# Substitutions in a helical minibinder against phosphoenolpyruvate–glycerone phosphotransferase

The surface covered by the binder on phosphoenolpyruvate–glycerone phosphotransferase from Bacilli was a largely nonpolar stretch of helices, bordered by loops and several acidic side chains. The binder was a 63-residue miniprotein that laid two helices, joined by a loop, across it. All structures and outcomes described here were predicted by computation, and none was measured experimentally.

Target sequence: MSDLGIVIVSHSKGIASGIGDLLAEVAKDVAITSVGGHEDGGIGTSFDQVQMVVDQNPKSHLLAFFDLGSARMNLEMVADFTDKELSIMQVPIVEGAYTAAALIQAGVDKEAILQQLSELEIKK

Starting binder sequence: MSETERQLEELDDHARSFKRQARQIMRRNPALREKVEDIMEAFMRSAAELRARLLAELEAEQQ

Predicted structure:
């Protein structure tokens, strides 16, 4: 049984929840947690929000997708403290998360998923 | 290049990337159009706010 889960971190609450809804349509059995936007209504994320959605995801190996550098920074910080294996994916957030969710749902193994995602890699 | 200029370039690149991603997903699965359009609306709103903030920061740096 796959230990893979998906974490979505966006600067926007609407983007994070929208991607989560999109993924649920194609990957009903995949563990997906998402966060975006500060609790006070602004844009961005906090370390605590990212830590929460990493901890709340029931899987031990997480593929994390982000849209901007500040979300990446928080993910990198959380990766230093979590007991989980957190793979921070440098890929387009919507296309990458959609592809990963579909592959996990289909039972594709981690190494093959990572190989396919590498083809979407952002070079900048 | 300043950090603010790099962040503006990153945002512009993401805006182009989001549009391309949305088109590809909707082409492959037209049933997802509404959900993808909701994501794009949320993106355009937050990107406009971020861009305005970054441009103001860049202007202040020119002092």
């Amino acid at each position: 049984m796959s230990d893979l889960g998906i974490v979505i971190v966006s600067h926007s609450k609407g983007i994070a929840s929208g991607i989560g809804d999109l993924l649920a349509e194609v990957a009903k059995d995949v563990a997906i947690t998402s966060v975006g936007g500060h609790e006070d209504g602004g844009i961005g994320t906090s370390f605590d929000q990212v830590q929460m959605v990493v901890d709340q995801n029931p899987k031990s190996h997480l593929l994390a997708f982000f849209d901007l550098g500040s979300a990446r920074m928080n993910l990198e910080m959380v990766a230093d403290f979590t007991d989980k294996e957190l793979s921070i994916m440098q890929v387009p957030i919507v296309e990458g998360a959609y592809t990963a969710a579909a592959l996990i749902q289909a039972g594709v193994d981690k190494e093959a998923i990572l190989q396919q995602l590498s083809e979407l890699e952002i070079k900048k | 290049m300043s950090e603010t200029e790099r962040q503006l370039e990153e945002l512009d690149d993401h805006a182009r990337s989001f549009k391309r991603q949305a088109r590809q997903i909707m082409r492959r699965n037209p049933a997802l159009r509404e959900k993808v359009e909701d994501i794009m609306e949320a993106f355009m709103r937050s990107a406009a706010e971020l861009r305005a903030r970054l441009l103001a920061e860049l202007e202040a740096e020119q002092q």

Each design was made from, and compared with, the best sequence up to that point, called the parent sequence. Substitutions always refer to the binder.

## Design 1. I25L

I25L, in the first helix, was expected to reduce affinity sharply. Binder Ile25 had rested against target Val94 and Tyr98, whereas the leucine variant could not be placed reliably on the target. Because the two side chains are isomers, shape may have mattered in this sequence, although no new contacts were available to show how.

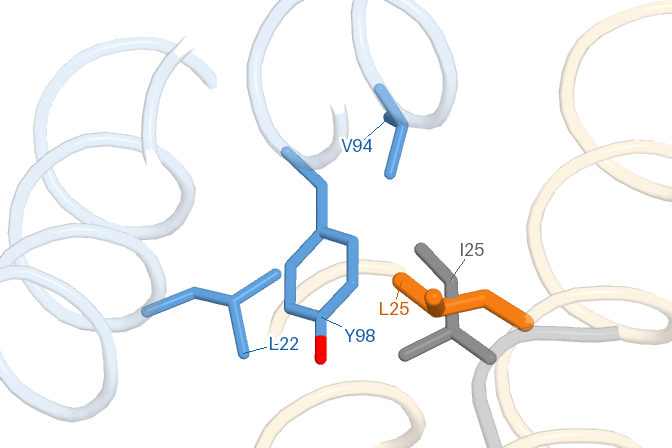
I25L beside target Leu22, Val94 and Tyr98, with the old side chain in gray, the new one in orange and target residues in blue. The close-ups each come from a single predicted structure, whose polar contacts are dashed; the text counts only contacts that most of the models share.

## Design 2. E10Y and L11Y

With E10Y and L11Y in the first helix, predicted affinity was essentially unchanged, and the parent sequence was retained. Binder Tyr10 stayed against target Leu68 but hydrogen-bonded to the backbone of Asp67 instead of Gly69. Binder Tyr11, at a previously unengaged position, reached target Ile15, Asp67 and Leu68. Losses elsewhere, including those of binder Phe18 with target Ile15 and Ile93, may have cancelled these gains.

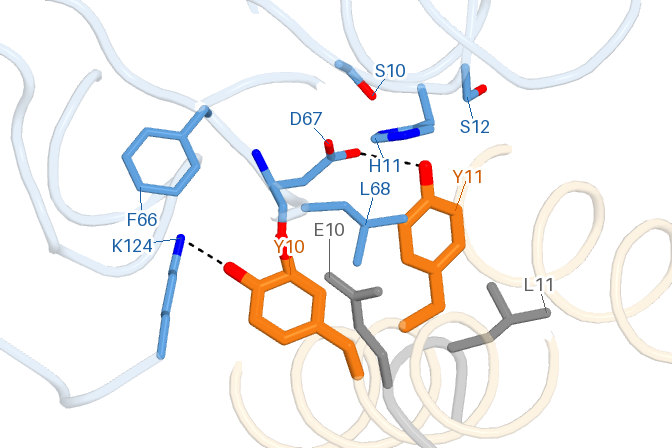
E10Y and L11Y near target His11, Asp67 and Leu68, with the old binder superimposed on the new pose.

## Design 3. A42L and E49Y

The second-helix pair A42L and E49Y was computed to be unfavorable. Binder Ala42 had lain against target Gly14 and Ile15, and binder Glu49 against target Ile43. The variant had no dependable binding mode. Leucine may have crowded the close approach to the target glycine, but its effect could not be separated from that of the tyrosine.

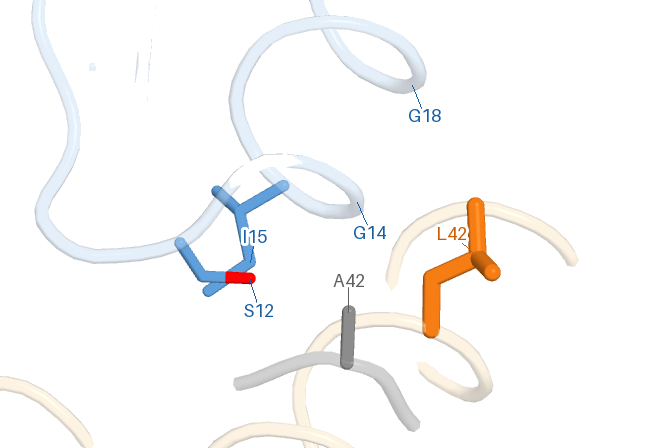
A42L with target Ser12, Gly14, Ile15 and Gly18.

## Design 4. S46Q and R53V

After S46Q and R53V in the second helix, the modelled interface deteriorated. Binder Ser46 had hydrogen-bonded to target His11, while the longer glutamine leaned on Gly14. Binder Val53 preserved the contact with target Ile43. The binder also shifted, moving its Phe18 from target Ile15 and Ile93 toward Gly18, Ile19 and Leu22, possibly a poorer fit for the ring.

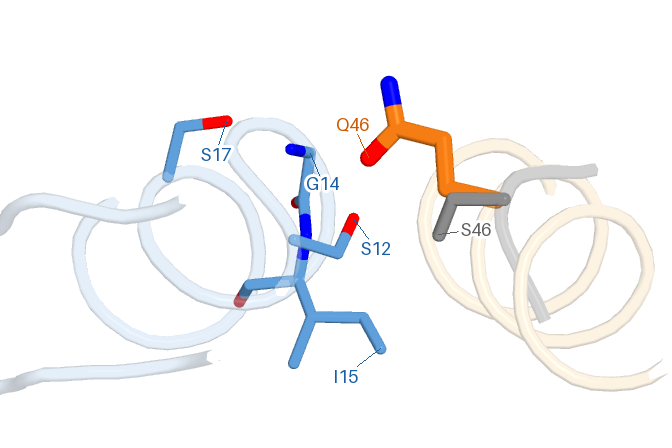
S46Q near target Ser12, Gly14 and Ile15, with the old binder superimposed on the new pose.

## Design 5. D13E and F18A

D13E and F18A, both in the first helix, were predicted to destabilize the complex. Binder position 13 made no consistent contact with either side chain. Binder Phe18 had spanned target Ile15, Ile93 and Val94, of which alanine reached only Val94. Reduced coverage of this nonpolar patch was the likelier cause, though it was not isolated.

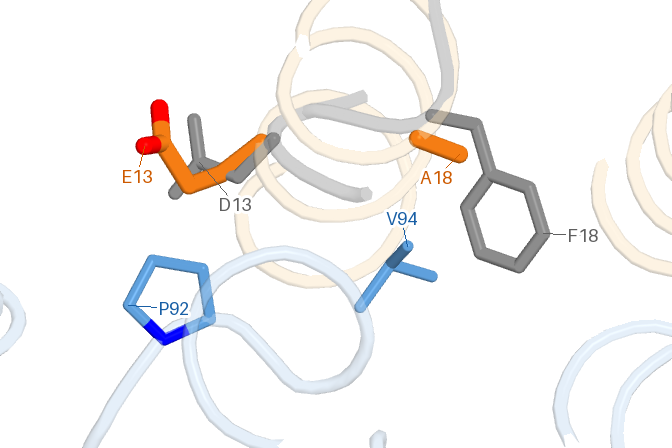
F18A and D13E with target Pro92 and Val94, the old binder overlaid on the new pose.

## Design 6. A22I and N29E

When A22I in the first helix was combined with N29E in the loop, predicted affinity rose, and both were carried forward. Binder Ile22 grazed target Val94, where alanine had made no steady contact, and Glu29, like asparagine, only brushed target Tyr98. Binder Val36 gained contact with target Leu22, but binder Ile25 left target Val94 and binder His14 lost its hydrogen bond to the backbone of target Asp67. These mixed changes did not clearly explain the gain.

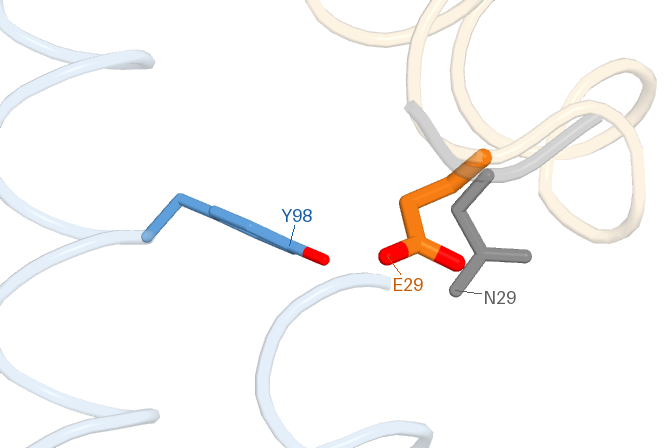
N29E next to target Tyr98.

## Design 7. F18L and S46Q

F18L with S46Q was expected to reduce affinity. Binder Leu18 only skimmed target Val94, leaving the patch that phenylalanine had covered. Binder Gln46 exchanged the hydrogen bond to target His11 for one to Ser12 and also met Ile43. Leucine is nonpolar but may have lacked the reach of the ring, although either substitution could have contributed.

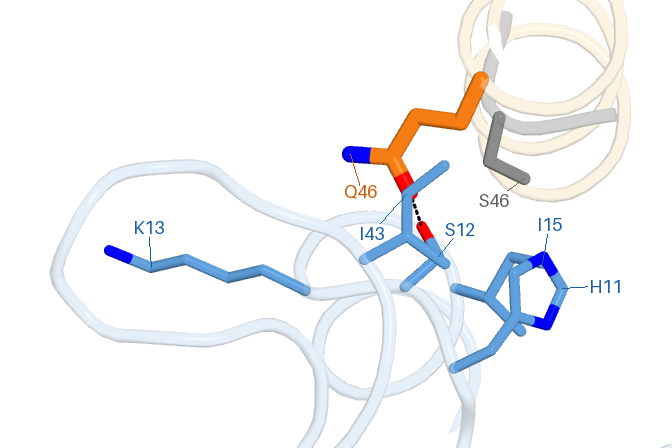
S46Q among target His11, Ser12, Ile15 and Ile43.

## Design 8. F18H and I22L

Introducing F18H and I22L caused predicted affinity to fall. Binder His18 contacted target Ile15 and Asp67 but no longer Ile93 or Val94, while binder Leu22 settled against target Val94. Binder Glu10 also lost its hold on target Leu68 and Gly69. The smaller, polar imidazole was plausibly a poor match for the aliphatic patch.

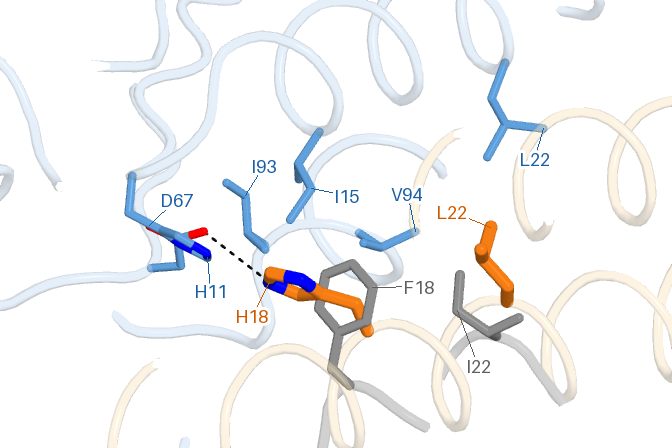
F18H and I22L with target Ile15, Asp67, Ile93 and Val94.

## Design 9. I25L

I25L, now made alongside binder Ile22 and Glu29, was predicted to stabilize the complex and entered the parent sequence. Leucine kept the contact with target Tyr98, and binder Glu29 now lay against that tyrosine and hydrogen-bonded to it, although binder Val36 left target Leu22. The contrast with design 1 showed a dependence on neighboring residues. Binder Ile25 had already lost target Val94 in this background, so replacing it perhaps cost less.

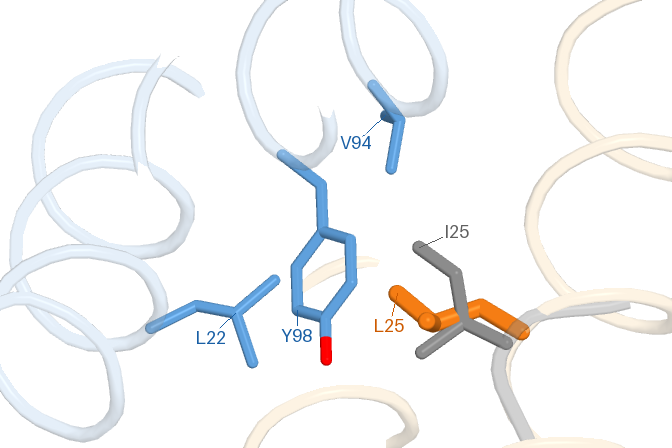
I25L with target Leu22, Val94 and Tyr98.

## Design 10. A42I

A42I alone was computed to be unfavorable. Isoleucine met the same target residues as alanine, Gly14 and Ile15. However, binder Ile39 lost target Ile19, and binder Leu32 lost target Val26 and Tyr98. A helical glycine lets a neighboring helix approach closely, and the branched side chain probably propped the two apart.

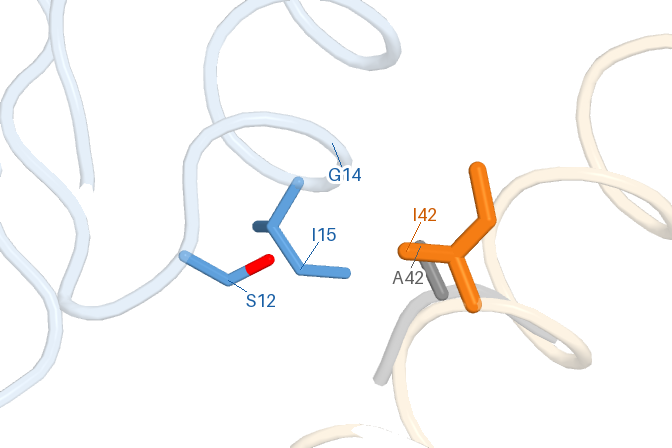
A42I facing target Ser12, Gly14 and Ile15.

## Design 11. H14F and K35L

With H14F in the first helix and K35L in the second, the modelled interface improved, and both were kept. Binder Phe14 lay on target Asp67 and Leu68, as histidine had, and binder Leu35 took over the contacts of lysine with target Leu22 and Glu25. Binder Leu25 additionally reached target Leu22. Covering similar sites with less polar side chains may have lowered the cost of shedding water, but neither substitution could be credited individually.

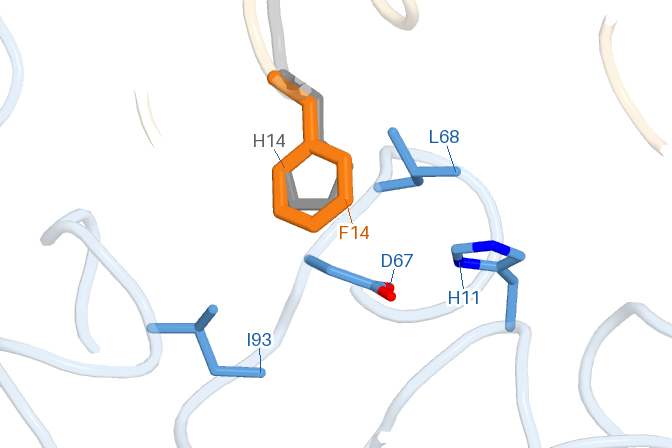
H14F near target His11, Asp67, Leu68 and Ile93.

## Design 12. Q21E and L25N

The first-helix substitutions Q21E and L25N were predicted to destabilize the complex severely. Binder Glu21 kept the hydrogen bonds of glutamine to the backbone of target Val94 and Glu95 and added one to Ile93, but brought negative charge near Glu95. Binder Asn25 made only glancing contacts where leucine had covered target Leu22 and Tyr98, and binder Leu32 lost target Val26 and Tyr98. Both charge burial and weaker nonpolar packing were plausible causes.

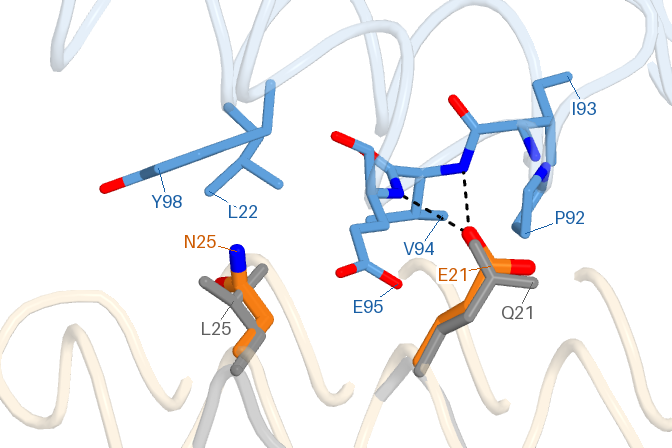
Q21E and L25N with target Leu22, Ile93, Val94, Glu95 and Tyr98.

## Design 13. F18Y and L35F

Following F18Y and L35F, predicted affinity fell steeply. Binder Tyr18 retained target Val94 but lost Ile93, while binder Phe35 added target Asp21 to the existing contacts with Leu22 and Glu25. A hydroxyl may have fitted badly in the nonpolar patch, or a large ring beside the acidic residues; the pair did not distinguish these possibilities.

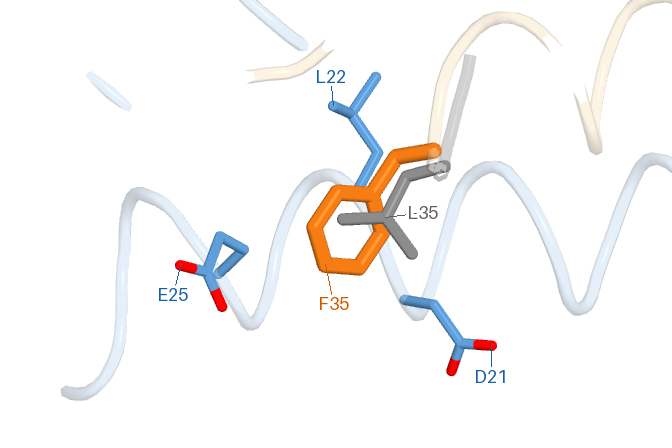
L35F beside target Asp21, Leu22 and Glu25.

## Design 14. L32T and I39V

L32T in the loop, together with I39V in the second helix, was computed to be highly unfavorable. Binder Leu32 had touched target Leu22, Val26 and Tyr98, but threonine kept only Leu22. Binder Ile39 had covered target Gly18, Ile19 and Leu22, but valine kept only Gly18. The shorter side chains appeared to leave this hydrophobic surface underfilled.

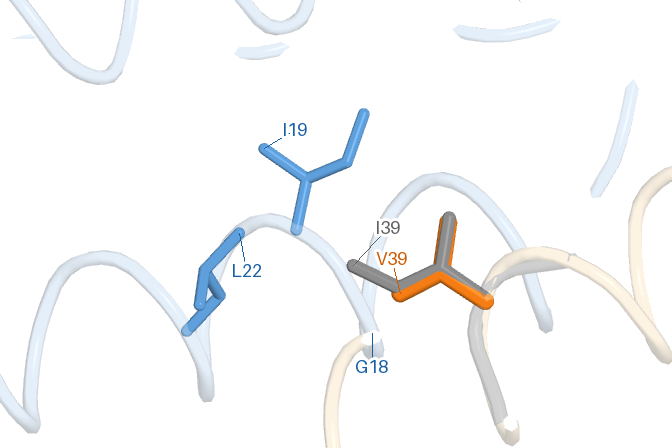
I39V opposite target Gly18, Ile19 and Leu22.

## Design 15. S46A

S46A left predicted affinity about level and was not adopted. Alanine could not form the hydrogen bond of serine to target His11 and only lightly approached His11, Ser12, Ile15 and Ile43. That bond therefore seemed to contribute little net stability, as is common when water can supply an alternative partner.

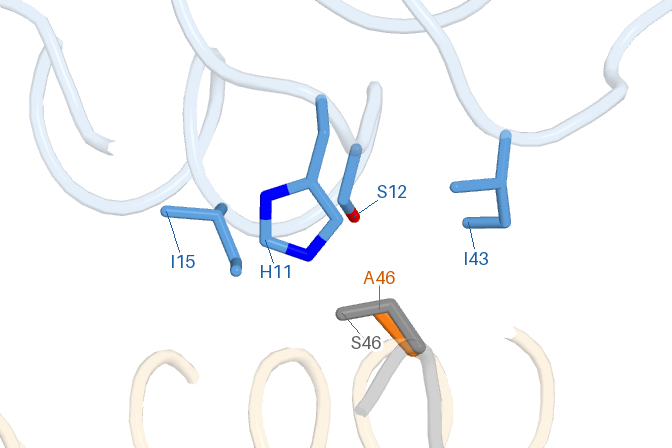
S46A with target His11, Ser12, Ile15 and Ile43.

## Design 16. F43M and A47S

F43M and A47S, in the second helix, were computed to be roughly neutral, so the parent sequence stood. Binder Met43 replaced phenylalanine against target Ile15, and binder position 47 remained at the fringe of target His11. An aromatic ring was apparently not essential at binder position 43.

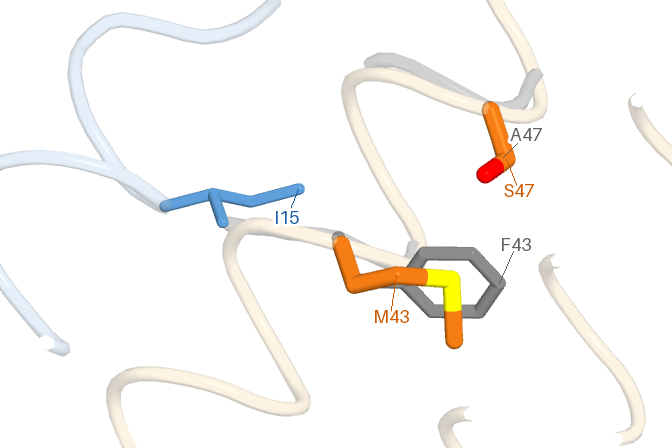
F43M and A47S near target Ile15.

## Design 17. Q21V and L50A

Q21V combined with L50A was expected to reduce affinity greatly, and no trustworthy placement emerged. Binder Gln21 had hydrogen-bonded to the backbone of target Val94 and Glu95, which a valine side chain cannot do. Binder Leu50, in the second helix, had rested on target Ile43. Weakening both sites at once may have left the binder poorly anchored.

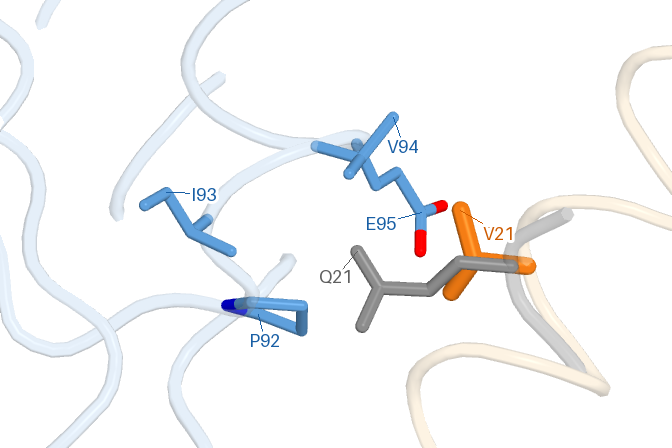
Q21V with target Pro92, Ile93, Val94 and Glu95.

## Design 18. E10V and F18Y

With E10V and F18Y, the modelled interface deteriorated markedly, and the binder adopted a different pose. Binder position 10 left target Leu68 and the backbone of Gly69 for Gln105 and Ala106. Binder Tyr18 abandoned target Ile93 and Val94 for Leu22, Leu23, Val26 and Tyr98, and hydrogen-bonded to the backbone of Gly18. The relocation suggested that the pair was poorly suited to the original binding mode.

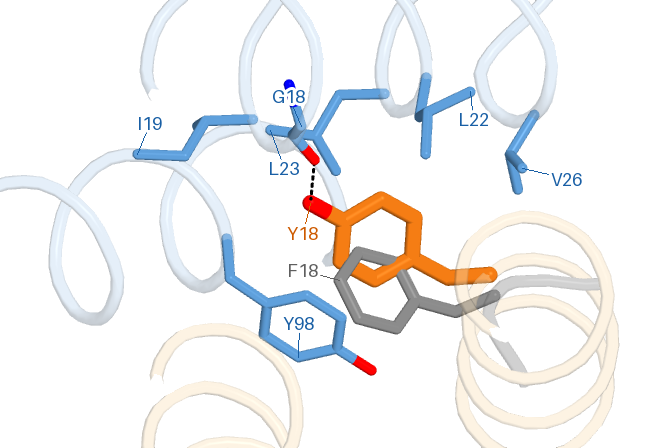
F18Y near target Gly18, Leu22, Leu23, Val26 and Tyr98, with the old binder superimposed on the new pose.

## Design 19. Q21N

Q21N was predicted to destabilize the complex. Asparagine stayed against target Pro92 but lost the packing and backbone hydrogen bonds with Val94 and Glu95, and binder Leu25 left target Leu22. With one methylene fewer, the same amide group was probably unable to reach its partners.

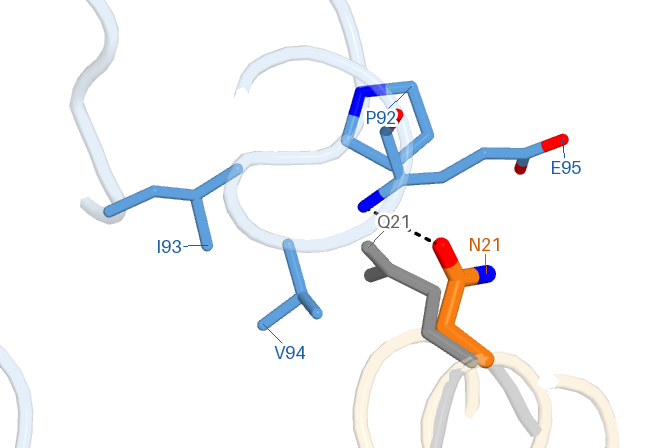
Q21N beside target Pro92, Ile93, Val94 and Glu95.

## Final sequence and preferences of the target

Design 11 was the best overall, carrying H14F, A22I, I25L, N29E and K35L. Its interface was modelled with confidence, and its predicted affinity was far above that of the starting binder.

Final binder sequence: MSETERQLEELDDFARSFKRQIRQLMRREPALRELVEDIMEAFMRSAAELRARLLAELEAEQQ

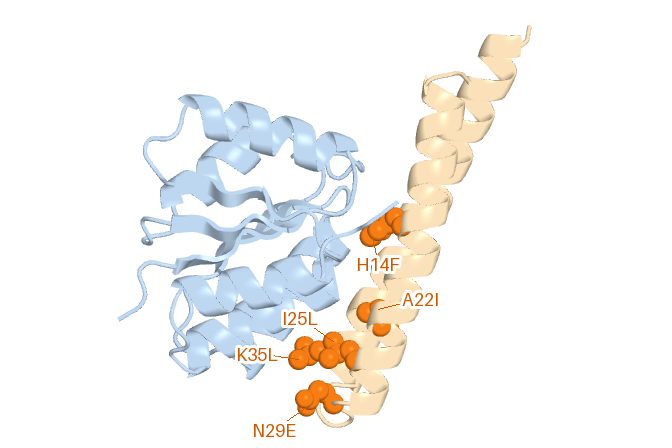
The final complex, with the target in pale blue, the binder in pale orange and the substituted side chains as orange spheres.

The predictions favored a closely fitted nonpolar interface with a polar anchor. Binder Phe18 covered target Ile93 and Val94, while binder Gln21 offered a neutral amide long enough to reach the backbone of target Val94 and Glu95. Binder Leu25, Leu32, Leu35 and Ile39 supplied large aliphatic side chains around target Leu22. Binder Phe14 lay over target Asp67 and Leu68, and binder Glu10 and Glu29 hydrogen-bonded to target Gly69 and Tyr98, respectively. Leucine at binder position 25 was favored only once Ile22 and Glu29 accompanied it, whereas binder positions 43 and 46 tolerated methionine and alanine, respectively.

On the evidence of single substitutions, the predictions favored keeping binder position 42 small opposite target Gly14 and not shortening binder Gln21. Less directly, paired substitutions argued against replacing binder Phe18, even with tyrosine, placing glutamine at position 46, or using smaller or more polar side chains at positions 25, 32 and 39.